The surface this nanobody covered was a patchwork of helices, strands and loops, where hydrophobic side chains lay among glycines, serines, threonines and the occasional charge. It belonged to the lactose/cellobiose-specific IIB subunit of a PTS sugar transport system from Eubacteriales. Every structure and effect here was computed, with a model's assessment of the interface deciding each outcome in place of an experiment.

The target sequence was: MKRIVVACGSGIATSGLVANKINNLLEERGMVGKARADSIDIKSIDLEIGTADIFVSITPTFDLSNVRIPTFSGIPFLTGIGEEEIMDQFVGLL

The starting nanobody was: EVQLVESGGGLVQPGGSLRLSCAASGGTSSSFVLGWFRQAPGKEREFVAAIGIRKGNPAYADSVKGRFTISADNSKNTAYLQMNSLKPEDTAVYYCAKIDTRGRMDWGQGTLVTVSS

This is the structural model for those sequences.
Amino acid sequence: MKRIVVACGSGIATSGLVANKINNLLEERGMVGKARADSIDIKSIDLEIGTADIFVSITPTFDLSNVRIPTFSGIPFLTGIGEEEIMDQFVGLL
Amino acid sequence: EVQLVESGGGLVQPGGSLRLSCAASGGTSSSFVLGWFRQAPGKEREFVAAIGIRKGNPAYADSVKGRFTISADNSKNTAYLQMNSLKPEDTAVYYCAKIDTRGRMDWGQGTLVTVSS
């Protein structure tokens, strides 16, 4: 199962909303058994990134040059603009 | 090349108002998100508000809901952040960001907002 981790710099409430949205979109695409999104605390990123396949950032709080996995903005999932195009890219990575 | 031009920052008293503007130019997509982030001294950059340029679906951080309003003018590729009931805690450099439909982010240079008596 592929893992999509979602982080927000000021807490986990917004990242939780985005993770839930991603999981709903995965379900609509029939991918529930293939991938899952989880919200994480940004302070845990060093621990979490090693087990993640895709990183989704709502707030850049960090030098992302050290993040070696594919990275996307989470903001389209909050606004509803561009979320399907990002999901198409996830499918290509998963 | 994406260019983002922020304006409208300044000094204001607590309880006051400011309106920030962010104009986007360049790039190849006609559908994208403009967002505002802020960074106070010694703190992490945090999400403030975002809106889709074509559809106008706004999103806000909890700390600014009810006080800040984001809007868009699609004809100018511009987002506006109306900041009301400003508090000293809103003091920060405010950055505009453009997020394309592929999730790529581009950043402006920032505009300083200071809320102080």

Numbering runs sequentially along each chain, without an antibody scheme. A script chose the edits, all in the binder, and each trial was compared with the working design, the best up to that point.

Trial 1 made S31D and V33T in CDR1 and I99V in CDR3. The old residues had no contacts to speak of, because the starting design could not be placed reliably. The predicted effect was positive, and this became the working design. D31 now rested on target I81, T33 lay against target T79 and hydrogen-bonded to it, and V99 nestled against target I75 and P76. Threonine is shaped like valine but carries a hydroxyl, which plausibly helped, though the credit belonged to the set.

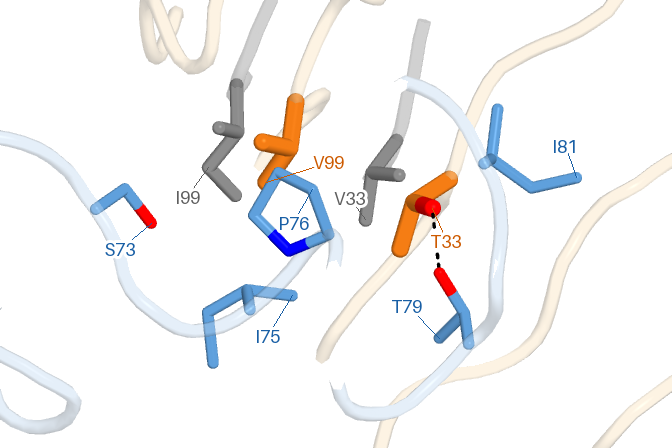
V33T and I99V near target I75, P76 and T79, with old side chains gray, new ones orange and target residues blue. In every panel, a dashed line is a polar contact in that particular model; a bond that most other predictions lack is treated as absent in the text.

Trial 2 combined D31Y, I51G in CDR2, and R102N in CDR3. D31 had leaned on target I81, while I51 and R102 only grazed target T79 and Q89, respectively. The variant ranked far worse and had no dependable pose. Tyrosine may have been too bulky, or glycine may have loosened the base of CDR2.

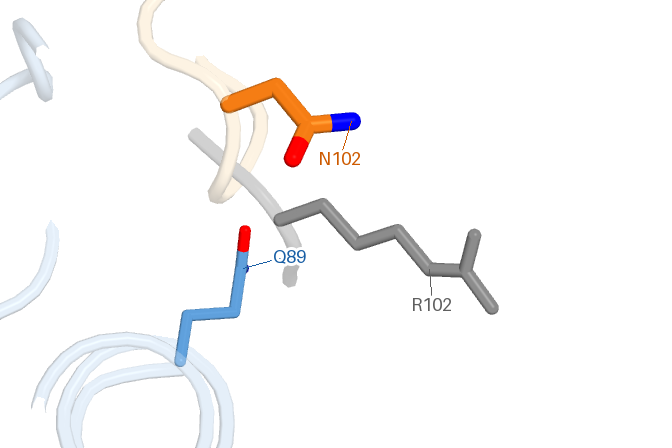
R102N near target Q89, overlaid on the earlier pose.

Trial 3 tried D31S and R102S, shortening the side chains that met target I81 and brushed target Q89. The ranking hardly moved, and the working design stayed. S31 just reached target I81, and S102 had no lasting contact. Neither original charge seemed essential, which pointed back to T33 and V99 as the likelier sources of the first gain.

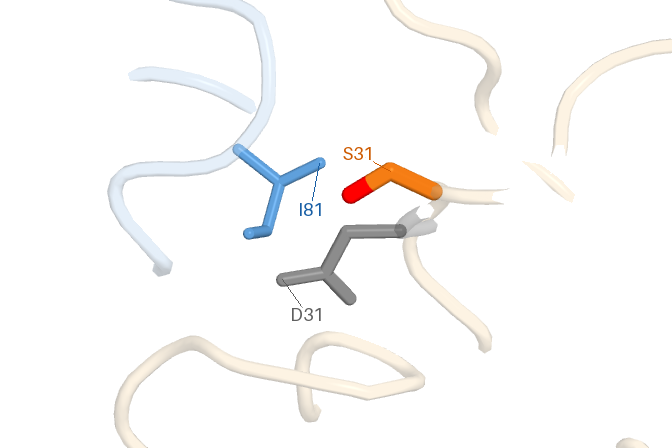
D31S beside target I81.

In trial 4 the edits were F32W, T33S and A50R. F32 had skimmed target I81, T33 had bonded to target T79, and A50 had lightly touched target I75 and T79. The predicted effect was strongly negative, with no settled placement. Serine kept the hydroxyl but lost a methyl group, and arginine brought a long, charged chain toward a largely hydrophobic spot. Either could have hurt, as could the tryptophan.

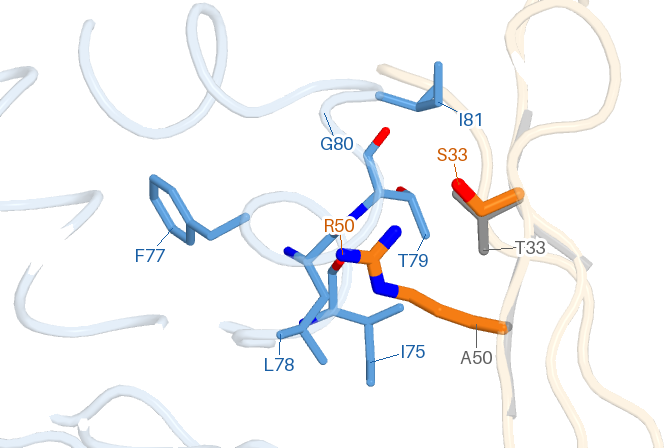
A50R and T33S near target I75, L78 and T79, overlaid on the earlier pose.

Trial 5 brought T33D, N57Y and A59M. T33 had hydrogen-bonded to target T79, N57 to that residue's backbone, and A59 had sat against target L78. This ranked far worse, and the model could no longer place the binder. Altering both hydrogen-bonding partners of target T79 together was a plausible cause.

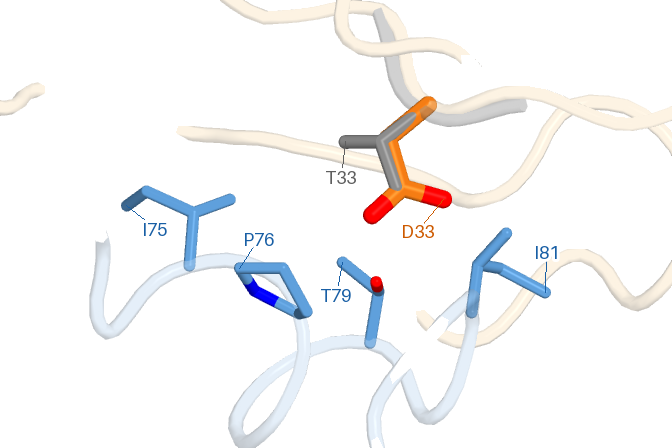
T33D near target I75 and T79, overlaid on the earlier pose.

Trial 6 introduced G52L, D100E and G103L. The old contacts were all faint: G52 with target T79 and I81, D100 with target P76, and G103 with target S73 and P76. A large negative effect was predicted, and the pose became uncertain. Glycine permits close approach and unusual backbone turns, and leucine may have prevented either.

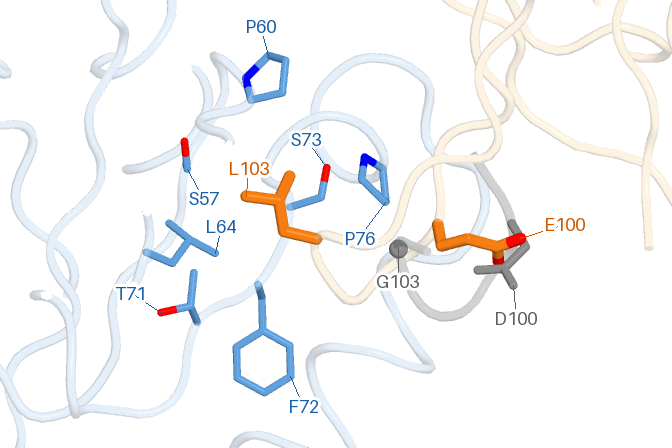
G103L and D100E near target S73 and P76, overlaid on the earlier pose.

Trial 7 paired T33Y with T101I, replacing the threonine bonded to target T79 and the one lying against target G82 and E85. The pair ranked far worse, without a reliable pose. An aromatic ring may not have fitted where T33 sat, and isoleucine offered nothing polar to the target's glutamate.

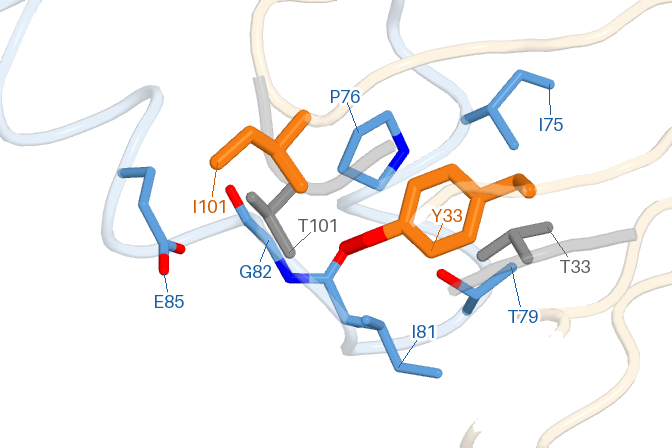
T33Y and T101I near target T79, G82 and E85.

Trial 8 made G52E and G103Y, at the glycines bordering target T79 and I81 and target S73 and P76, respectively. The predicted effect was sharply negative, and no convincing complex formed. Different chemistry had given the same result as the leucines, suggesting that at least one site needed glycine's small size or flexibility.

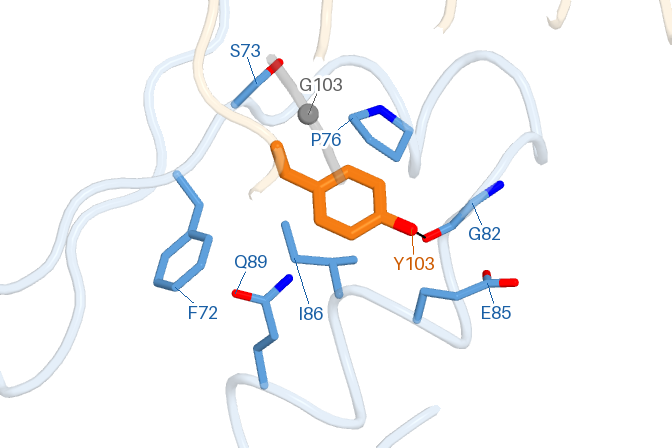
G103Y near target S73, P76 and I86.

Trial 9 joined A59G to T101R. A59 had touched target L78, and T101 had rested on target G82 and E85. The variant ranked better and became the working design. R101 kept those contacts and added a salt bridge to target E85. G59 had no steady contact, while binder D62 newly met target A13. The charge pairing was the likeliest explanation, although the arginine was not tested alone.

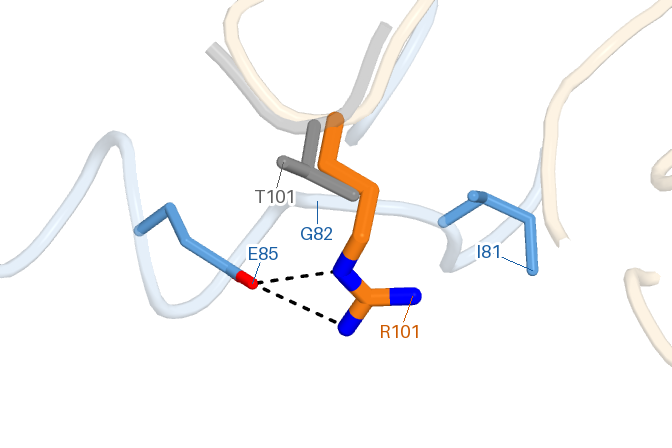
T101R beside target G82 and E85.

Trial 10 tested D31L and G52N, where D31 had lain on target I81 and G52 had grazed target T79 and I81. The predicted effect was heavily negative, leaving no trustworthy pose. Leucine would seem a natural neighbour for isoleucine, so suspicion fell more on the loss of G52.

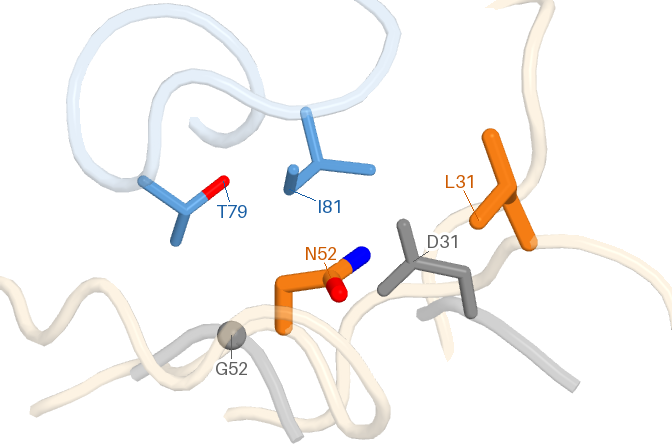
G52N and D31L near target T79 and I81.

Trial 11 put D31E and G52R at the same positions beside target I81 and T79. It ranked far worse, and the binder's placement was lost. Glutamate only lengthened the acid slightly, so arginine in place of glycine looked the more disruptive edit.

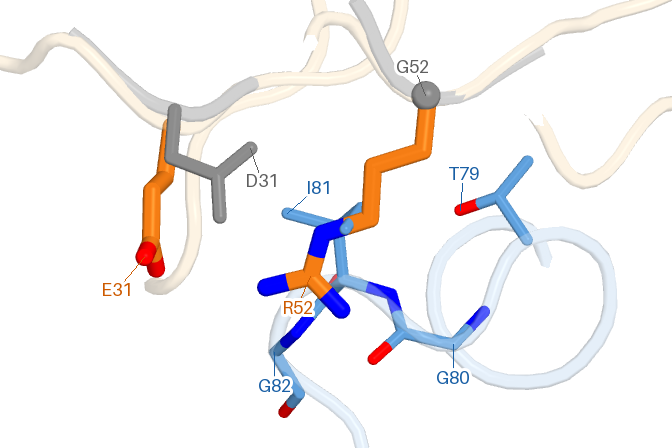
G52R and D31E near target T79 and I81, overlaid on the earlier pose.

Trial 12 rewrote part of CDR3 with V99N, D100S and R101G. V99 had pressed on target I75, D100 had brushed target P76 and I81, and R101 had paired with target E85. The predicted effect was strongly negative, with no clear pose. Giving up both a hydrophobic contact and the salt bridge probably left the loop little to hold.

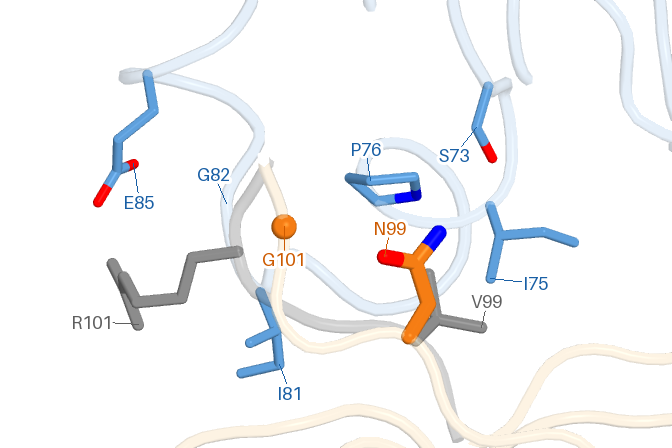
V99N and R101G near target I75 and E85, overlaid on the earlier pose.

Trial 13 made F32Y and R102N. F32 had been in light contact with target I81, and R102 with target I86 and Q89. The predicted effect was neutral, and neither edit was kept. Y32 still skimmed target I81, while N102 brushed target E85, I86 and Q89. Both positions seemed peripheral, making R102N an unlikely culprit in trial 2.

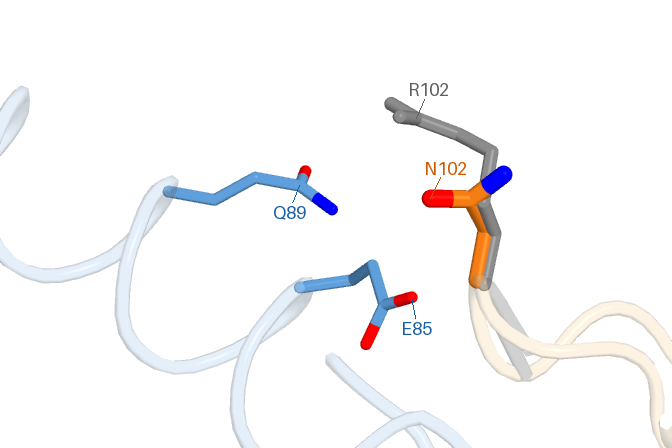
R102N near target E85 and Q89.

Trial 14 combined D31L, at the contact with target I81, and R101Y, at the salt bridge to target E85. This ranked worse, though it kept a pose. L31 only grazed target I81, and Y101 lay against target E85 without the charge pairing or the contact with target G82. Those losses probably explained the drop. Since L31 allowed a pose here, G52N looked more responsible for trial 10.

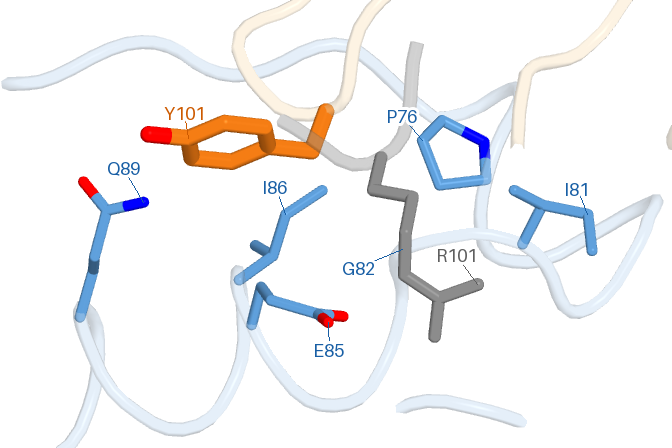
R101Y near target G82 and E85.

Trial 15 used the conservative edits V99T, R101K and M105L. The old residues had met target I75, E85 and P60, respectively. The variant ranked far worse and could not be placed with confidence. Threonine put a hydroxyl into a hydrophobic contact, lysine lacked arginine's reach and forked tip, and leucine added a branch. Any of these might have mattered, but keeping the positive charge was not enough.

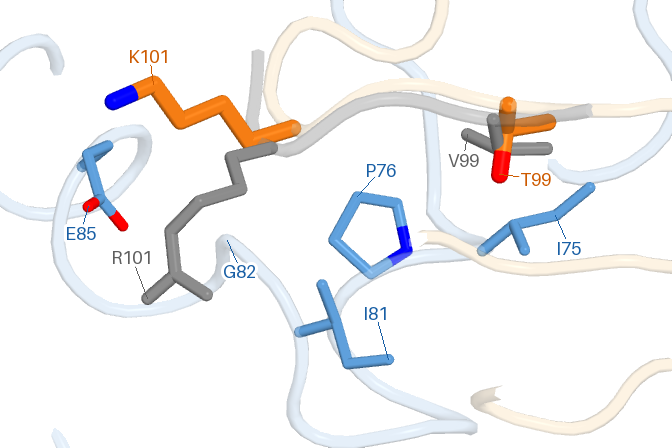
R101K and V99T near target E85 and I75.

Trial 16 carried D31I, D100K and R101H. D31 had rested on target I81, D100 had grazed target P76 and I81, and R101 had bridged to target E85. A large negative effect was predicted, with no stable placement. Histidine, shorter and mostly uncharged, probably could not sustain the bridge, and a lysine next door did not rescue the variant.

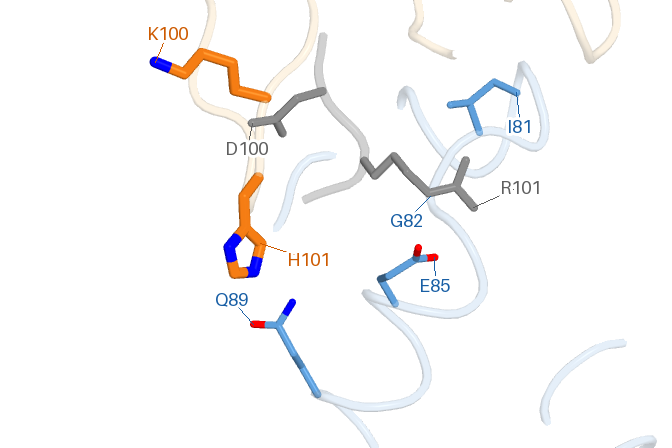
R101H and D100K near target I81 and E85, overlaid on the earlier pose.

Trial 17 made F32Y, G59A and M105E. F32 had skimmed target I81, G59 had lacked a regular partner, and M105 had lain on target P60. The predicted effect was positive, and all three edits entered the working design. Y32 still only brushed target I81, A59 regained target L78, and E105 met target S73 with a hydrogen bond.

The binder's framework contacts shifted too. F37 moved from target P60 to I58, F47 left target I58 and I75, and E44 reached target G9 and bonded to the backbone of target T61. With F32Y having looked neutral earlier, the gain probably came from A59, E105 or this resettling.

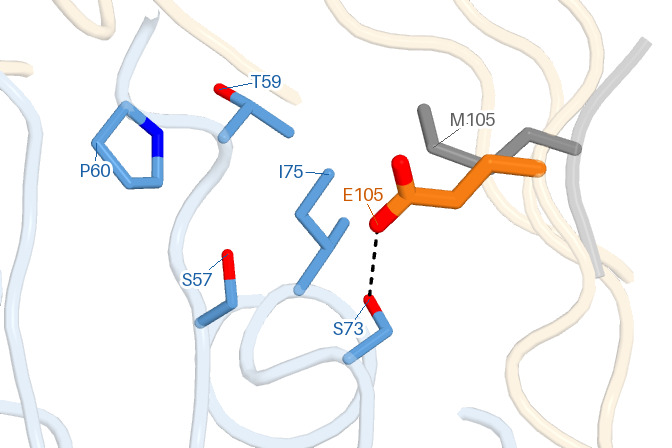
M105E near target P60 and S73.

Trial 18 tried Y32F, G52K and G103R. Y32 had lightly touched target I81, G52 target T79 and I81, and G103 target S73, P76 and I86. It ranked far worse, with no credible pose. Phenylalanine had served in earlier working designs, so the long chains replacing the glycines were the likelier cause.

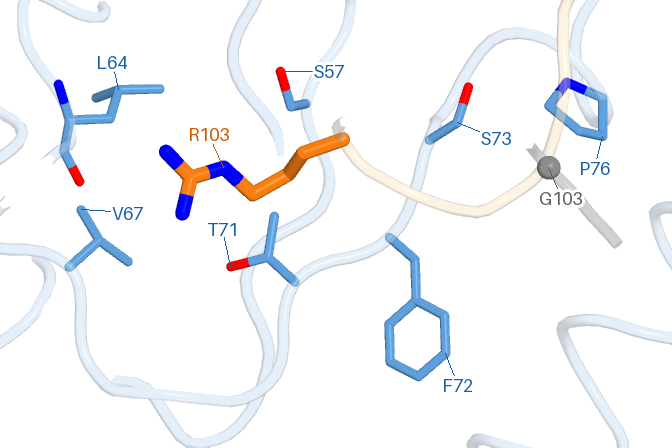
G103R near target S73 and P76, overlaid on the earlier pose.

Trial 19 made D31N, G52Y and R102H. D31 had sat against target I81, with G52 grazing target T79 and I81, and R102 grazing target I86 and Q89. The predicted effect was strongly negative, and the pose was unresolved. Positions 31 and 102 had tolerated small polar residues, which again directed suspicion at position 52.

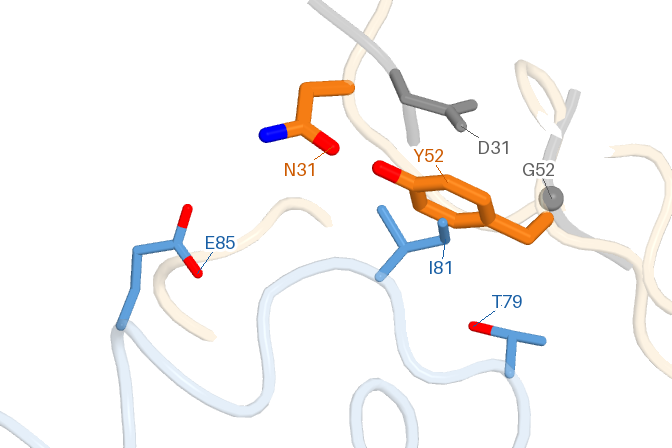
G52Y and D31N near target T79 and I81, overlaid on the earlier pose.

The best design overall came from trial 17 and carried S31D, F32Y, V33T, I99V, T101R and M105E, with position 59 back at alanine. It ranked far better than the start, and its predicted interface was moderately confident.

Its sequence was: EVQLVESGGGLVQPGGSLRLSCAASGGTSSDYTLGWFRQAPGKEREFVAAIGIRKGNPAYADSVKGRFTISADNSKNTAYLQMNSLKPEDTAVYYCAKVDRRGREDWGQGTLVTVSS

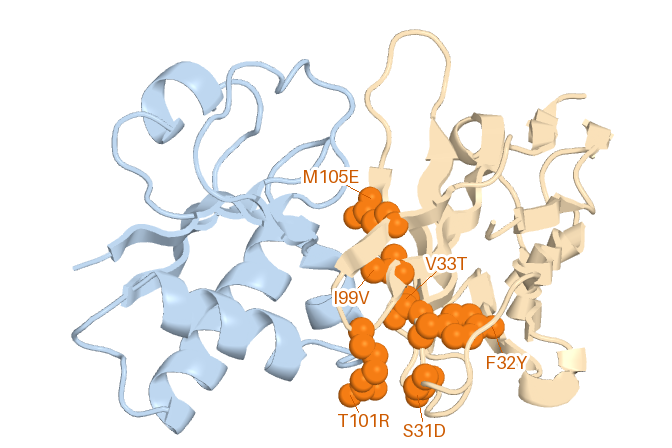
The final complex, with the target pale blue, the binder pale orange and side chains that differ from the start as orange spheres.

The predictions favored a binder with compact side chains over the target's hydrophobic patch and polar partners around it. At the centre, that meant threonine at 33 and asparagine at 57 to hydrogen-bond with target T79, valine at 99 against target I75 and P76, and alanine at 59 against target L78. Around these, arginine at 101 paired with target E85, glutamate at 105 bonded to target S73, and D31 and K55 lay on target I81. The framework also carried part of the modelled interface, with F37 on target I58 and I75, F47 on target T14 and L78, W107 on target T59, and E44 and R45 at target T61.

Positions 31, 32 and 102 appeared to tolerate modest changes. The predictions argued against replacing T33 or R101, making position 99 polar, or adding side chains at G52 and G103, though these edits always came with others, and G103 never changed without G52. Every variant that replaced G52 lost its pose, so the predictions favored keeping that glycine, however slight its contacts looked.